Biochemist: The target is a protein from Candidatus Roizmanbacteria that contains the N-terminal domain of an ATP synthase F1 delta/epsilon subunit. The binder is a nanobody, numbered sequentially rather than by an antibody scheme.

Target sequence: MQDISVTIYGLESVLYKGNVNAITSINEKGKFDILPLHSNFISIVKDYLTLQLKDGSEKKFKLIQGVLKFTDNEASIFLGLEGLKE

Starting nanobody: DVQLVESGGGLVQPGGSLRLSCAASGRTSSIKTMGWFRQAPGKEREFVVAILPLNLTVDAVSLEGRFTISRDNAKNTVYLQINSLRPEDTAVYYCASSRSPFIDEDGDEEEFDYWGQGTLVTVSS

The predicted pose of the binder on its target:
Amino acid sequence: MQDISVTIYGLESVLYKGNVNAITSINEKGKFDILPLHSNFISIVKDYLTLQLKDGSEKKFKLIQGVLKFTDNEASIFLGLEGLKE
Amino acid sequence: DVQLVESGGGLVQPGGSLRLSCAASGRTSSIKTMGWFRQAPGKEREFVVAILPLNLTVDAVSLEGRFTISRDNAKNTVYLQINSLRPEDTAVYYCASSRSPFIDEDGDEEEFDYWGQGTLVTVSS
């Protein structure tokens, strides 16, 4: 089973790192999902980021806005000072 | 050393709401992350929610967004707001803190340095 490597970066440090089965978030066009082997892309992410973990459970991160880069089955999410939930 | 004291537990009706508090004392400037766990009778302790630097929060989706963490830095206190209470939410709720700004993929107990004694929440059936 393929995994997606996820890293969430804050301003001074990494805030999350893990391997997940799927990612769900929202951009200007609406809700979107990333599954393993998805094509490369860059997108705004906002409101939330939901991770489907390997054990079948899910975790939901609440954020204002960030930038997601998906490349070679790796997701990097970059948060700024105003990218987190107020 | 950090000491964590939970309060606010008690007996509540199904559908009700409850707010738990966790006051931190001691070397509180070392705290980067705070979170809540719970342990129902006969079950393993499980992750509920955490708040990380930059007020990034993370919760377990299985809890359907009914559990919200917030922080008052002036009081060195975090809160757990529990809404739409169900009998299945009956558990001892534990506050935990970490010196690390980071939660690993498991988000498990190993990443938390200090723990409170817990506060019991009972939801009548």

Where is the site?

Structural biologist: It lies mainly on the target's strands, around Leu15 to Lys17 and Glu58 to Lys62. The nanobody meets it with CDR2, CDR3 and a little framework. All structures and outcomes here are computed, not measured, and each effect comes from comparing how predicted interfaces score.

Biochemist: What does V58F do in CDR2?

Structural biologist: It brings a large predicted loss against the starting design. The binder's Val58 rests against the target's Lys59 and Phe61, and with phenylalanine there is no reliable pose. The ring may be too bulky for that space.

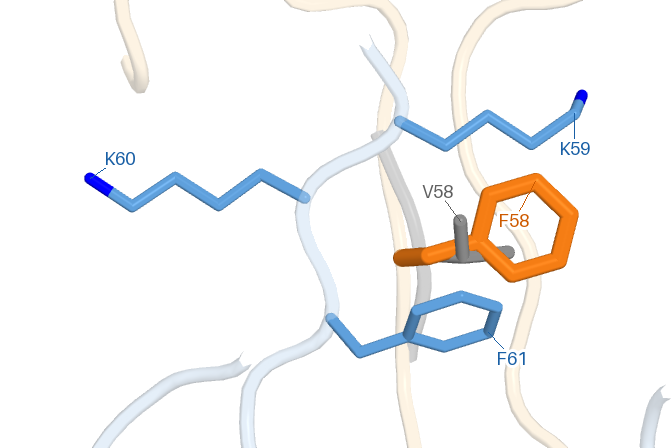
V58F beside target Lys59, Lys60 and Phe61, with the old side chain gray, the new one orange and target residues blue. Each close-up shows one of several predicted models, with close polar atoms joined by dashes; only those that persist from model to model count as bonds in the text.

Biochemist: And L52F/I103V, one mutation each in CDR2 and CDR3?

Structural biologist: The modelled interface deteriorates sharply. Both original residues meet the target's Leu15, Leu52 by packing and Ile103 by a backbone hydrogen bond. The variant cannot be placed with confidence, and I can't separate the two mutations.

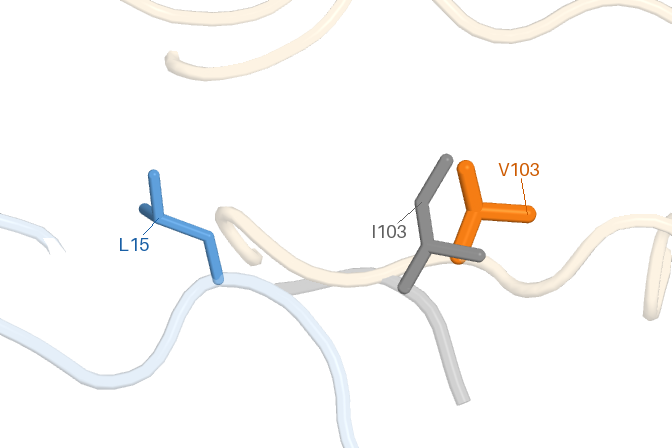
I103V near target Leu15, overlaid on the earlier design's pose.

Biochemist: How about T57Q in CDR2?

Structural biologist: Predicted affinity increases, and this becomes the running best. Gln57 makes the same backbone hydrogen bond to the target's Lys62 as Thr57 does, so the contacts don't explain the gain.

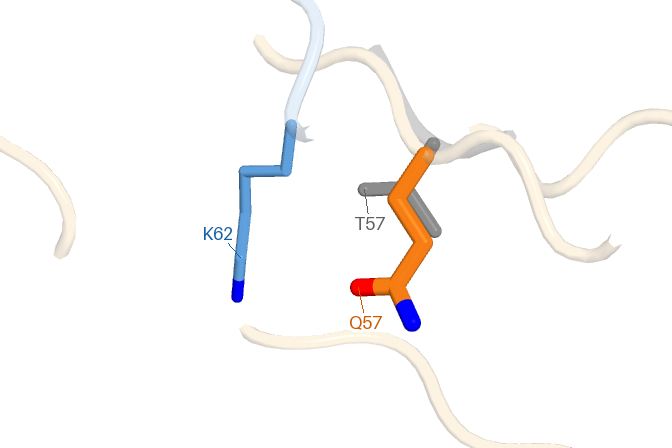
T57Q beside target Lys62.

Biochemist: With Gln57 carried forward, what comes of L56R/D59S?

Structural biologist: That design is far inferior by the score, with no dependable pose. Leu56 normally sits among the target's Leu15, Phe61 and Leu79, while Asp59 pairs its backbone with the target's Lys60. A charge in that greasy patch could be costly, though the serine may also contribute.

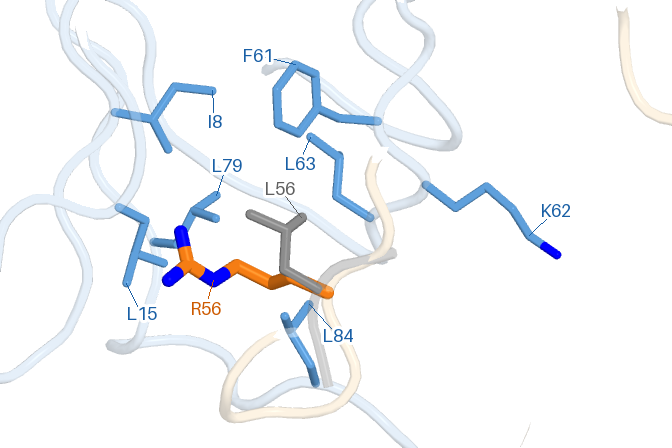
L56R among target residues including Leu15, Phe61 and Leu79, overlaid on the earlier pose.

Biochemist: What about F102N in CDR3?

Structural biologist: Predicted affinity decreases. Phe102 lies across the target's Val14, Tyr16 and Lys17. Asn102 instead hydrogen-bonds to the Val14 backbone and touches Leu15, while the binder's Pro101 picks up the target's Ser13. The smaller side chain probably covers too little of the strand.

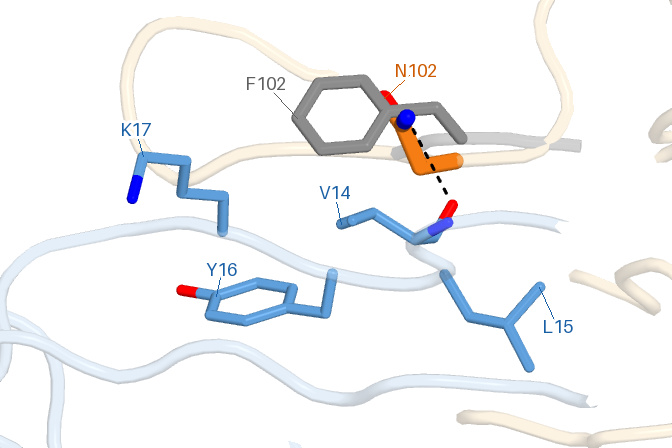
F102N with target Val14, Leu15, Tyr16 and Lys17.

Biochemist: How does P53K/V58S fare in CDR2?

Structural biologist: It gives a large predicted loss, and the binder's placement becomes uncertain. The pair removes a rigid proline that touches the target's Leu15 and puts a small polar residue where valine meets Lys59 and Phe61. Either could be responsible.

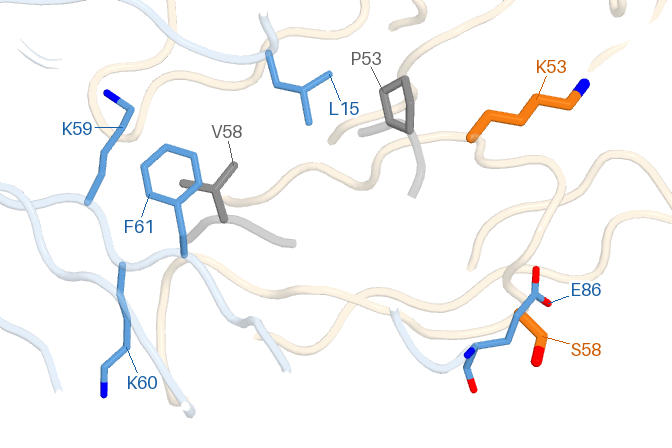
P53K/V58S near target Leu15, Lys59 and Phe61, overlaid on the earlier pose.

Biochemist: What happens with D59V?

Structural biologist: The score is essentially unchanged, and the running best keeps Asp59. Valine preserves the backbone hydrogen bond to the target's Lys60, which also gains packing and a salt bridge from the binder's Glu64. Meanwhile Leu54 loses the target's Leu11, and Ile103 loses its backbone bond to Leu15. These shifts may cancel out.

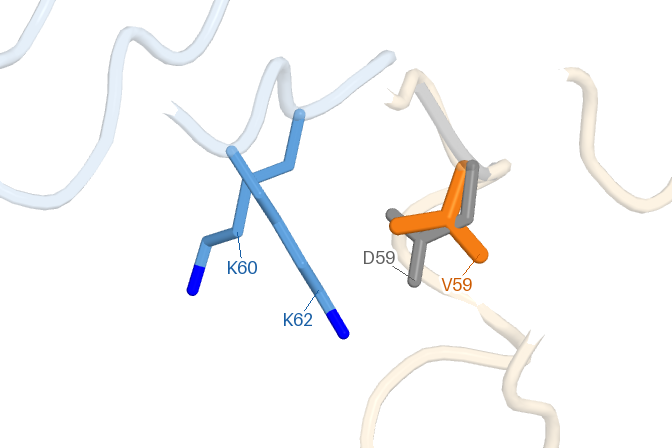
D59V beside target Lys60 and Lys62.

Biochemist: And L56M?

Structural biologist: The modelled interface deteriorates. Met56 keeps the leucine's contacts with the target's Leu15, Phe61 and Leu79, and even reaches Ile8, so lost contacts aren't the explanation. Perhaps the flexible, unbranched chain fits less snugly.

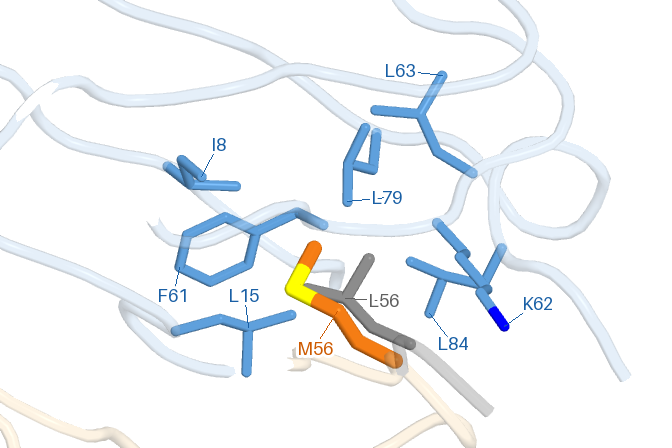
L56M among target residues including Ile8, Leu15, Phe61 and Leu79.

Biochemist: What does L54V/D59G do to CDR2?

Structural biologist: Predicted affinity decreases steeply, and no trustworthy pose emerges. Leu54 reaches the target's Gly10, Leu11, Leu79 and Leu84, which a shorter valine might not manage. Glycine could also loosen the backbone that pairs with the target's Lys60. Neither effect is isolated.

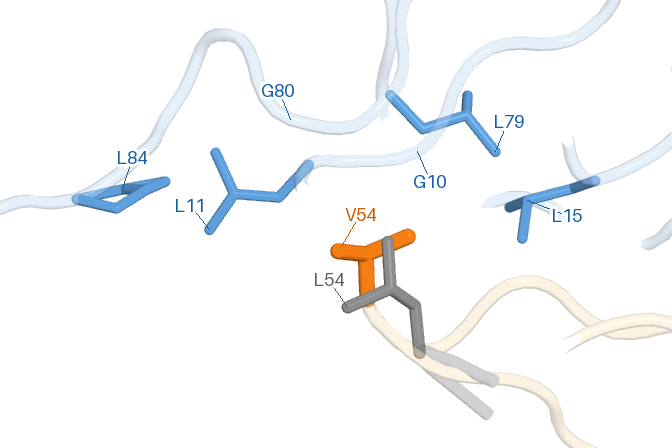
L54V near target Gly10, Leu11, Leu79 and Leu84.

Biochemist: How does L56V compare with the running best?

Structural biologist: It is inferior by the score. Val56 still touches the target's Leu15 but loses Phe61 and Leu79, suggesting that it is too short. In CDR3, Phe102 also comes away from the target's Val14, Tyr16 and Lys17, although Pro101 gains Ser13.

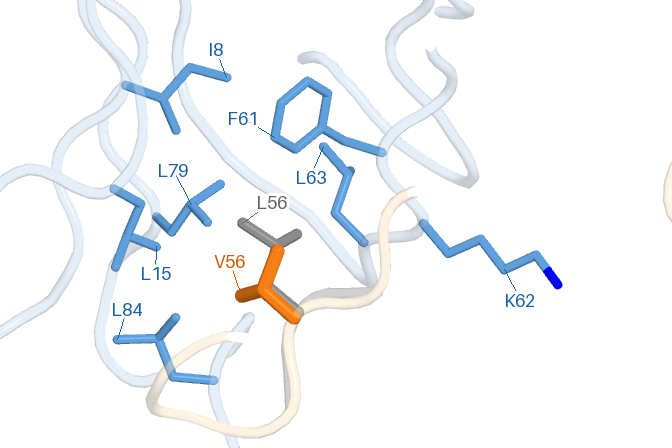
L56V among target residues including Leu15, Phe61 and Leu79.

Biochemist: What about L52V/D108Y, spanning CDR2 and CDR3?

Structural biologist: The predicted loss is large, and the complex can't be modelled with confidence. Valine shortens a side chain that rests on the target's Leu15, while Asp108 has no consistent target contact in the running best. That makes position 52 the suspect, but this pair cannot prove it.

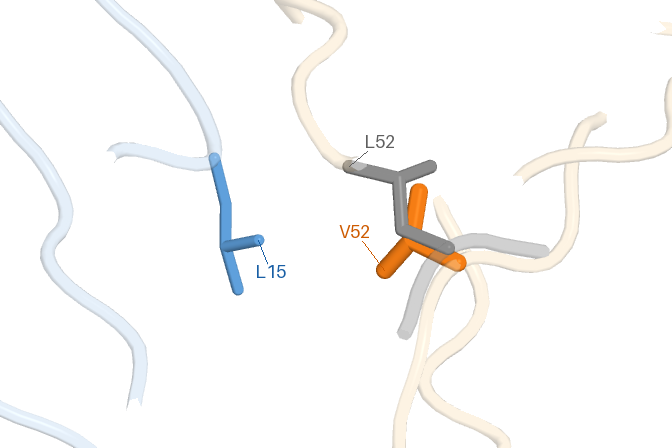
L52V near target Leu15, overlaid on the earlier pose.

Biochemist: And L56Y/E105L?

Structural biologist: The modelled interface deteriorates greatly, leaving no reliable pose. Tyrosine brings bulk and a hydroxyl to the hydrophobic patch that Leu56 occupies. Glu105 lies against the target's Gly18 and Asn19 and hydrogen-bonds to the Asn19 backbone, which a leucine side chain cannot do. Both are plausible causes.

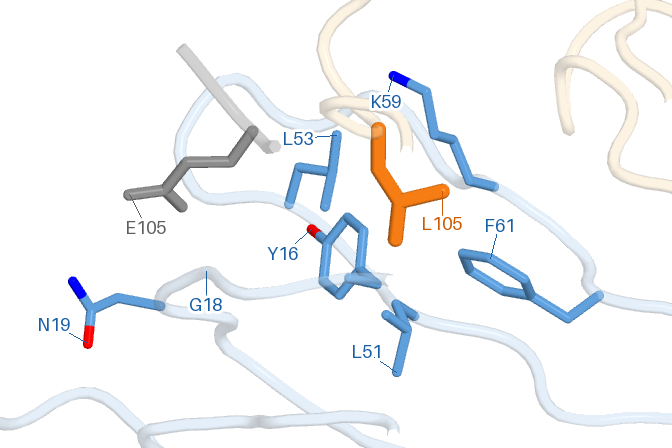
E105L near target residues including Tyr16, Gly18 and Asn19, overlaid on the earlier pose.

Biochemist: What does L52I give?

Structural biologist: A design far inferior by the score, with no settled placement. Isoleucine is as large and hydrophobic as leucine but branches closer to the backbone. I infer that shape matters for the fit against the target's Leu15, or for the conformation of CDR2.

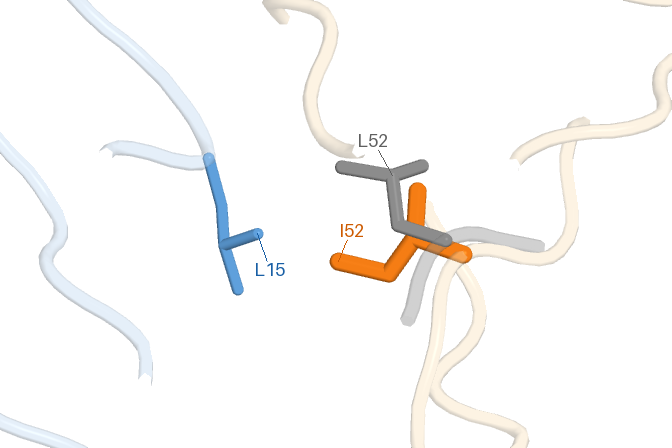
L52I near target Leu15, overlaid on the earlier pose.

Biochemist: And L52V by itself?

Structural biologist: Predicted affinity decreases sharply, and again the pose is uncertain. So this mutation does severe damage without D108Y. Valine shares isoleucine's early branch, and probably cannot reproduce the way Leu52 meets the target's Leu15.

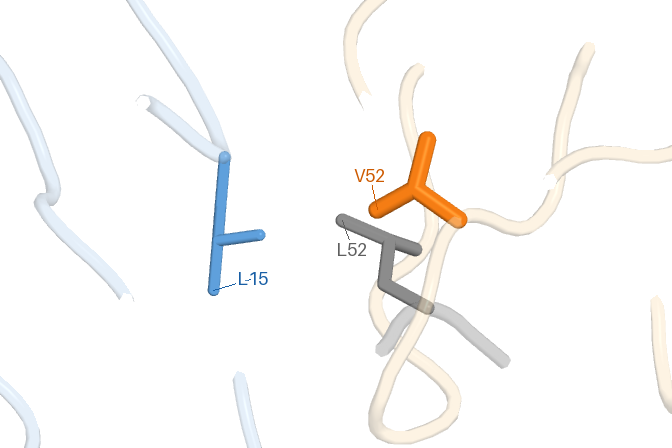
L52V beside target Leu15.

Biochemist: How do the adjacent mutations L56F/Q57R fare?

Structural biologist: They produce a large predicted loss, with no convincing pose. Phenylalanine enlarges the side chain facing the target's Leu15, Phe61 and Leu79. Arginine puts a positive charge where the backbone bonds to the target's Lys62. This design alone can't distinguish crowding from repulsion.

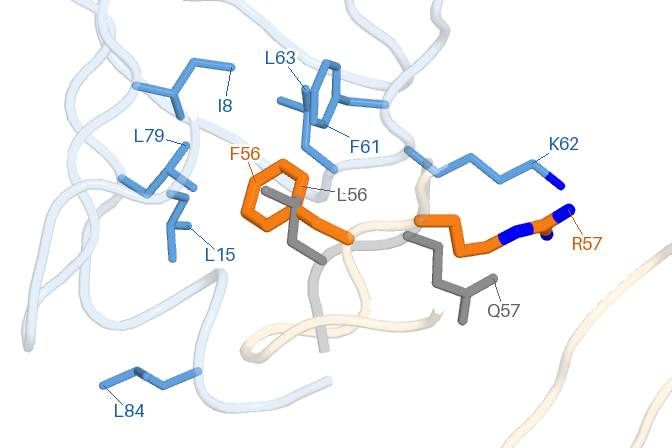
L56F/Q57R with target residues including Leu15, Phe61, Lys62 and Leu79.

Biochemist: Then what does L56F do alone?

Structural biologist: It too is far inferior by the score and can't be reliably placed. The ring is enough to cause such a loss, so the effect of Arg57 remains unknown. Taken with methionine and valine, this suggests that the patch formed by the target's Leu15, Phe61 and Leu79 selects for leucine's size and shape.

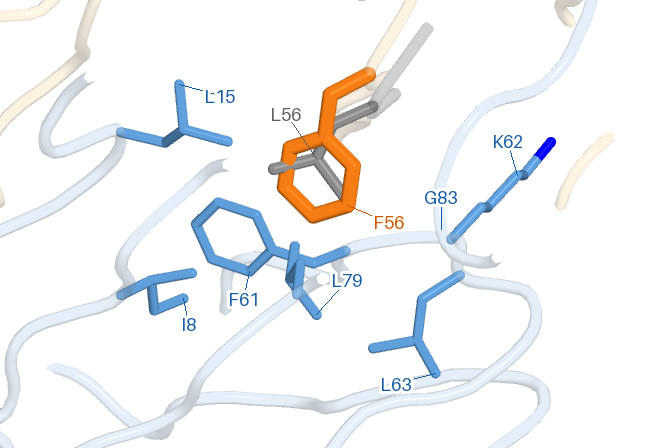
L56F among target residues including Leu15, Phe61 and Leu79.

Biochemist: What about F102R in CDR3?

Structural biologist: The modelled interface improves, and Arg102 joins Gln57 in the running best. Arginine keeps the target's Val14 and trades Tyr16 and Lys17 for Leu15. The binder's Ile103 gains a backbone hydrogen bond to Lys17, and Pro101 touches Ser13. An aromatic ring evidently isn't required. Arginine's long chain may lie along the strand better than asparagine's while letting the backbones pair more fully.

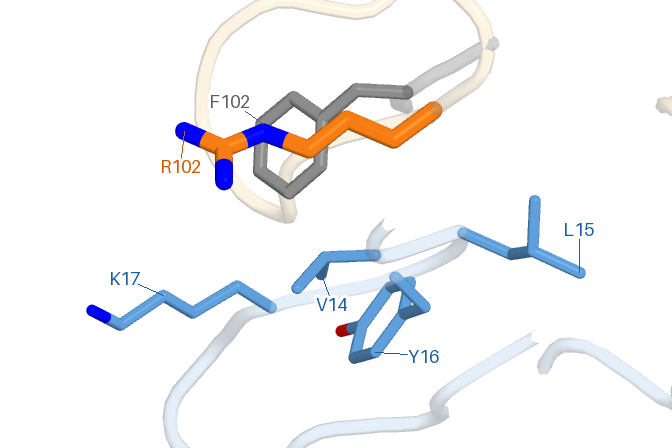
F102R with target Val14, Leu15, Tyr16 and Lys17.

Biochemist: And I103L/G107I, also in CDR3?

Structural biologist: That is a large predicted gain, and it becomes the running best. Leu103 retains the backbone hydrogen bonds to the target's Leu15 and Lys17. Gly107 has no lasting contact, whereas Ile107 nestles against the target's Tyr16, Lys59 and Phe61.

Nearby, the binder's Arg102 now touches Lys17, the Glu105 backbone hydrogen-bonds to Tyr16, and Asp106 bonds to the Lys54 backbone. Glu105 loses its packing against Asn19, and Asp108 gives up a salt bridge it makes with Lys59 in the preceding running best. New hydrophobic packing at position 107 is an appealing explanation, but neither mutation is tested alone.

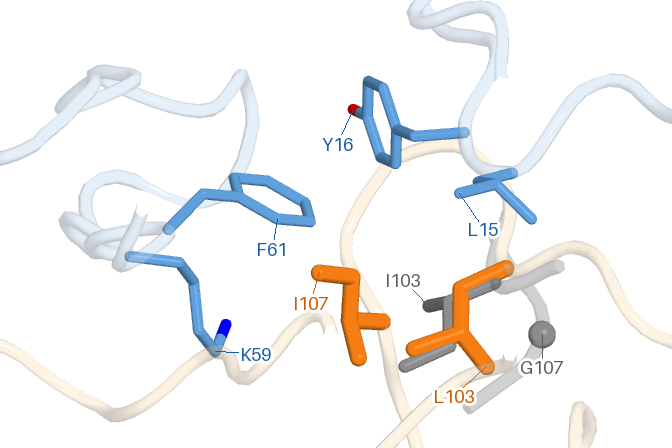
I103L/G107I with target Leu15, Tyr16, Lys59 and Phe61.

Biochemist: Which design is best overall?

Structural biologist: The one carrying T57Q/F102R/I103L/G107I. It is far superior to the start by the score, and its interface is predicted with confidence, though whether it really binds is unknown.

Final sequence: DVQLVESGGGLVQPGGSLRLSCAASGRTSSIKTMGWFRQAPGKEREFVVAILPLNLQVDAVSLEGRFTISRDNAKNTVYLQINSLRPEDTAVYYCASSRSPRLDEDIDEEEFDYWGQGTLVTVSS

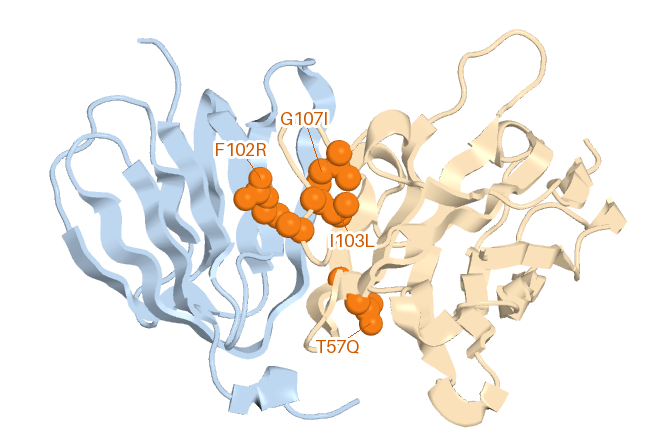
The whole final complex, with the target pale blue, the binder pale orange and side chains that differ from the start as orange spheres.

Biochemist: So what does this target want from a binder?

Structural biologist: The predictions favor backbone pairing along two stretches of strand, with well-fitted hydrophobic side chains between them. The binder's Gln57, Asp59 and Val61 pair with the target's Lys62, Lys60 and Glu58, while Leu103 and Glu105 pair along Leu15 to Lys17. Glutamine is preferred to threonine at 57, and position 59 tolerates valine.

In CDR2, they favor leucine at 52 against the target's Leu15, leucine at 56 against Leu15, Phe61 and Leu79, and a compact valine at 58 against Lys59 and Phe61. Pro53 and Leu54 add hydrophobic contact, though they are only mutated in pairs. In CDR3, the models prefer a long arginine at 102, and Leu103 together with Ile107, which covers the target's Tyr16, Lys59 and Phe61.

They argue against phenylalanine at 56 or 58, isoleucine or valine at 52, methionine or valine at 56, and asparagine at 102. At the CDR2 contacts especially, being hydrophobic appears insufficient unless the shape also fits.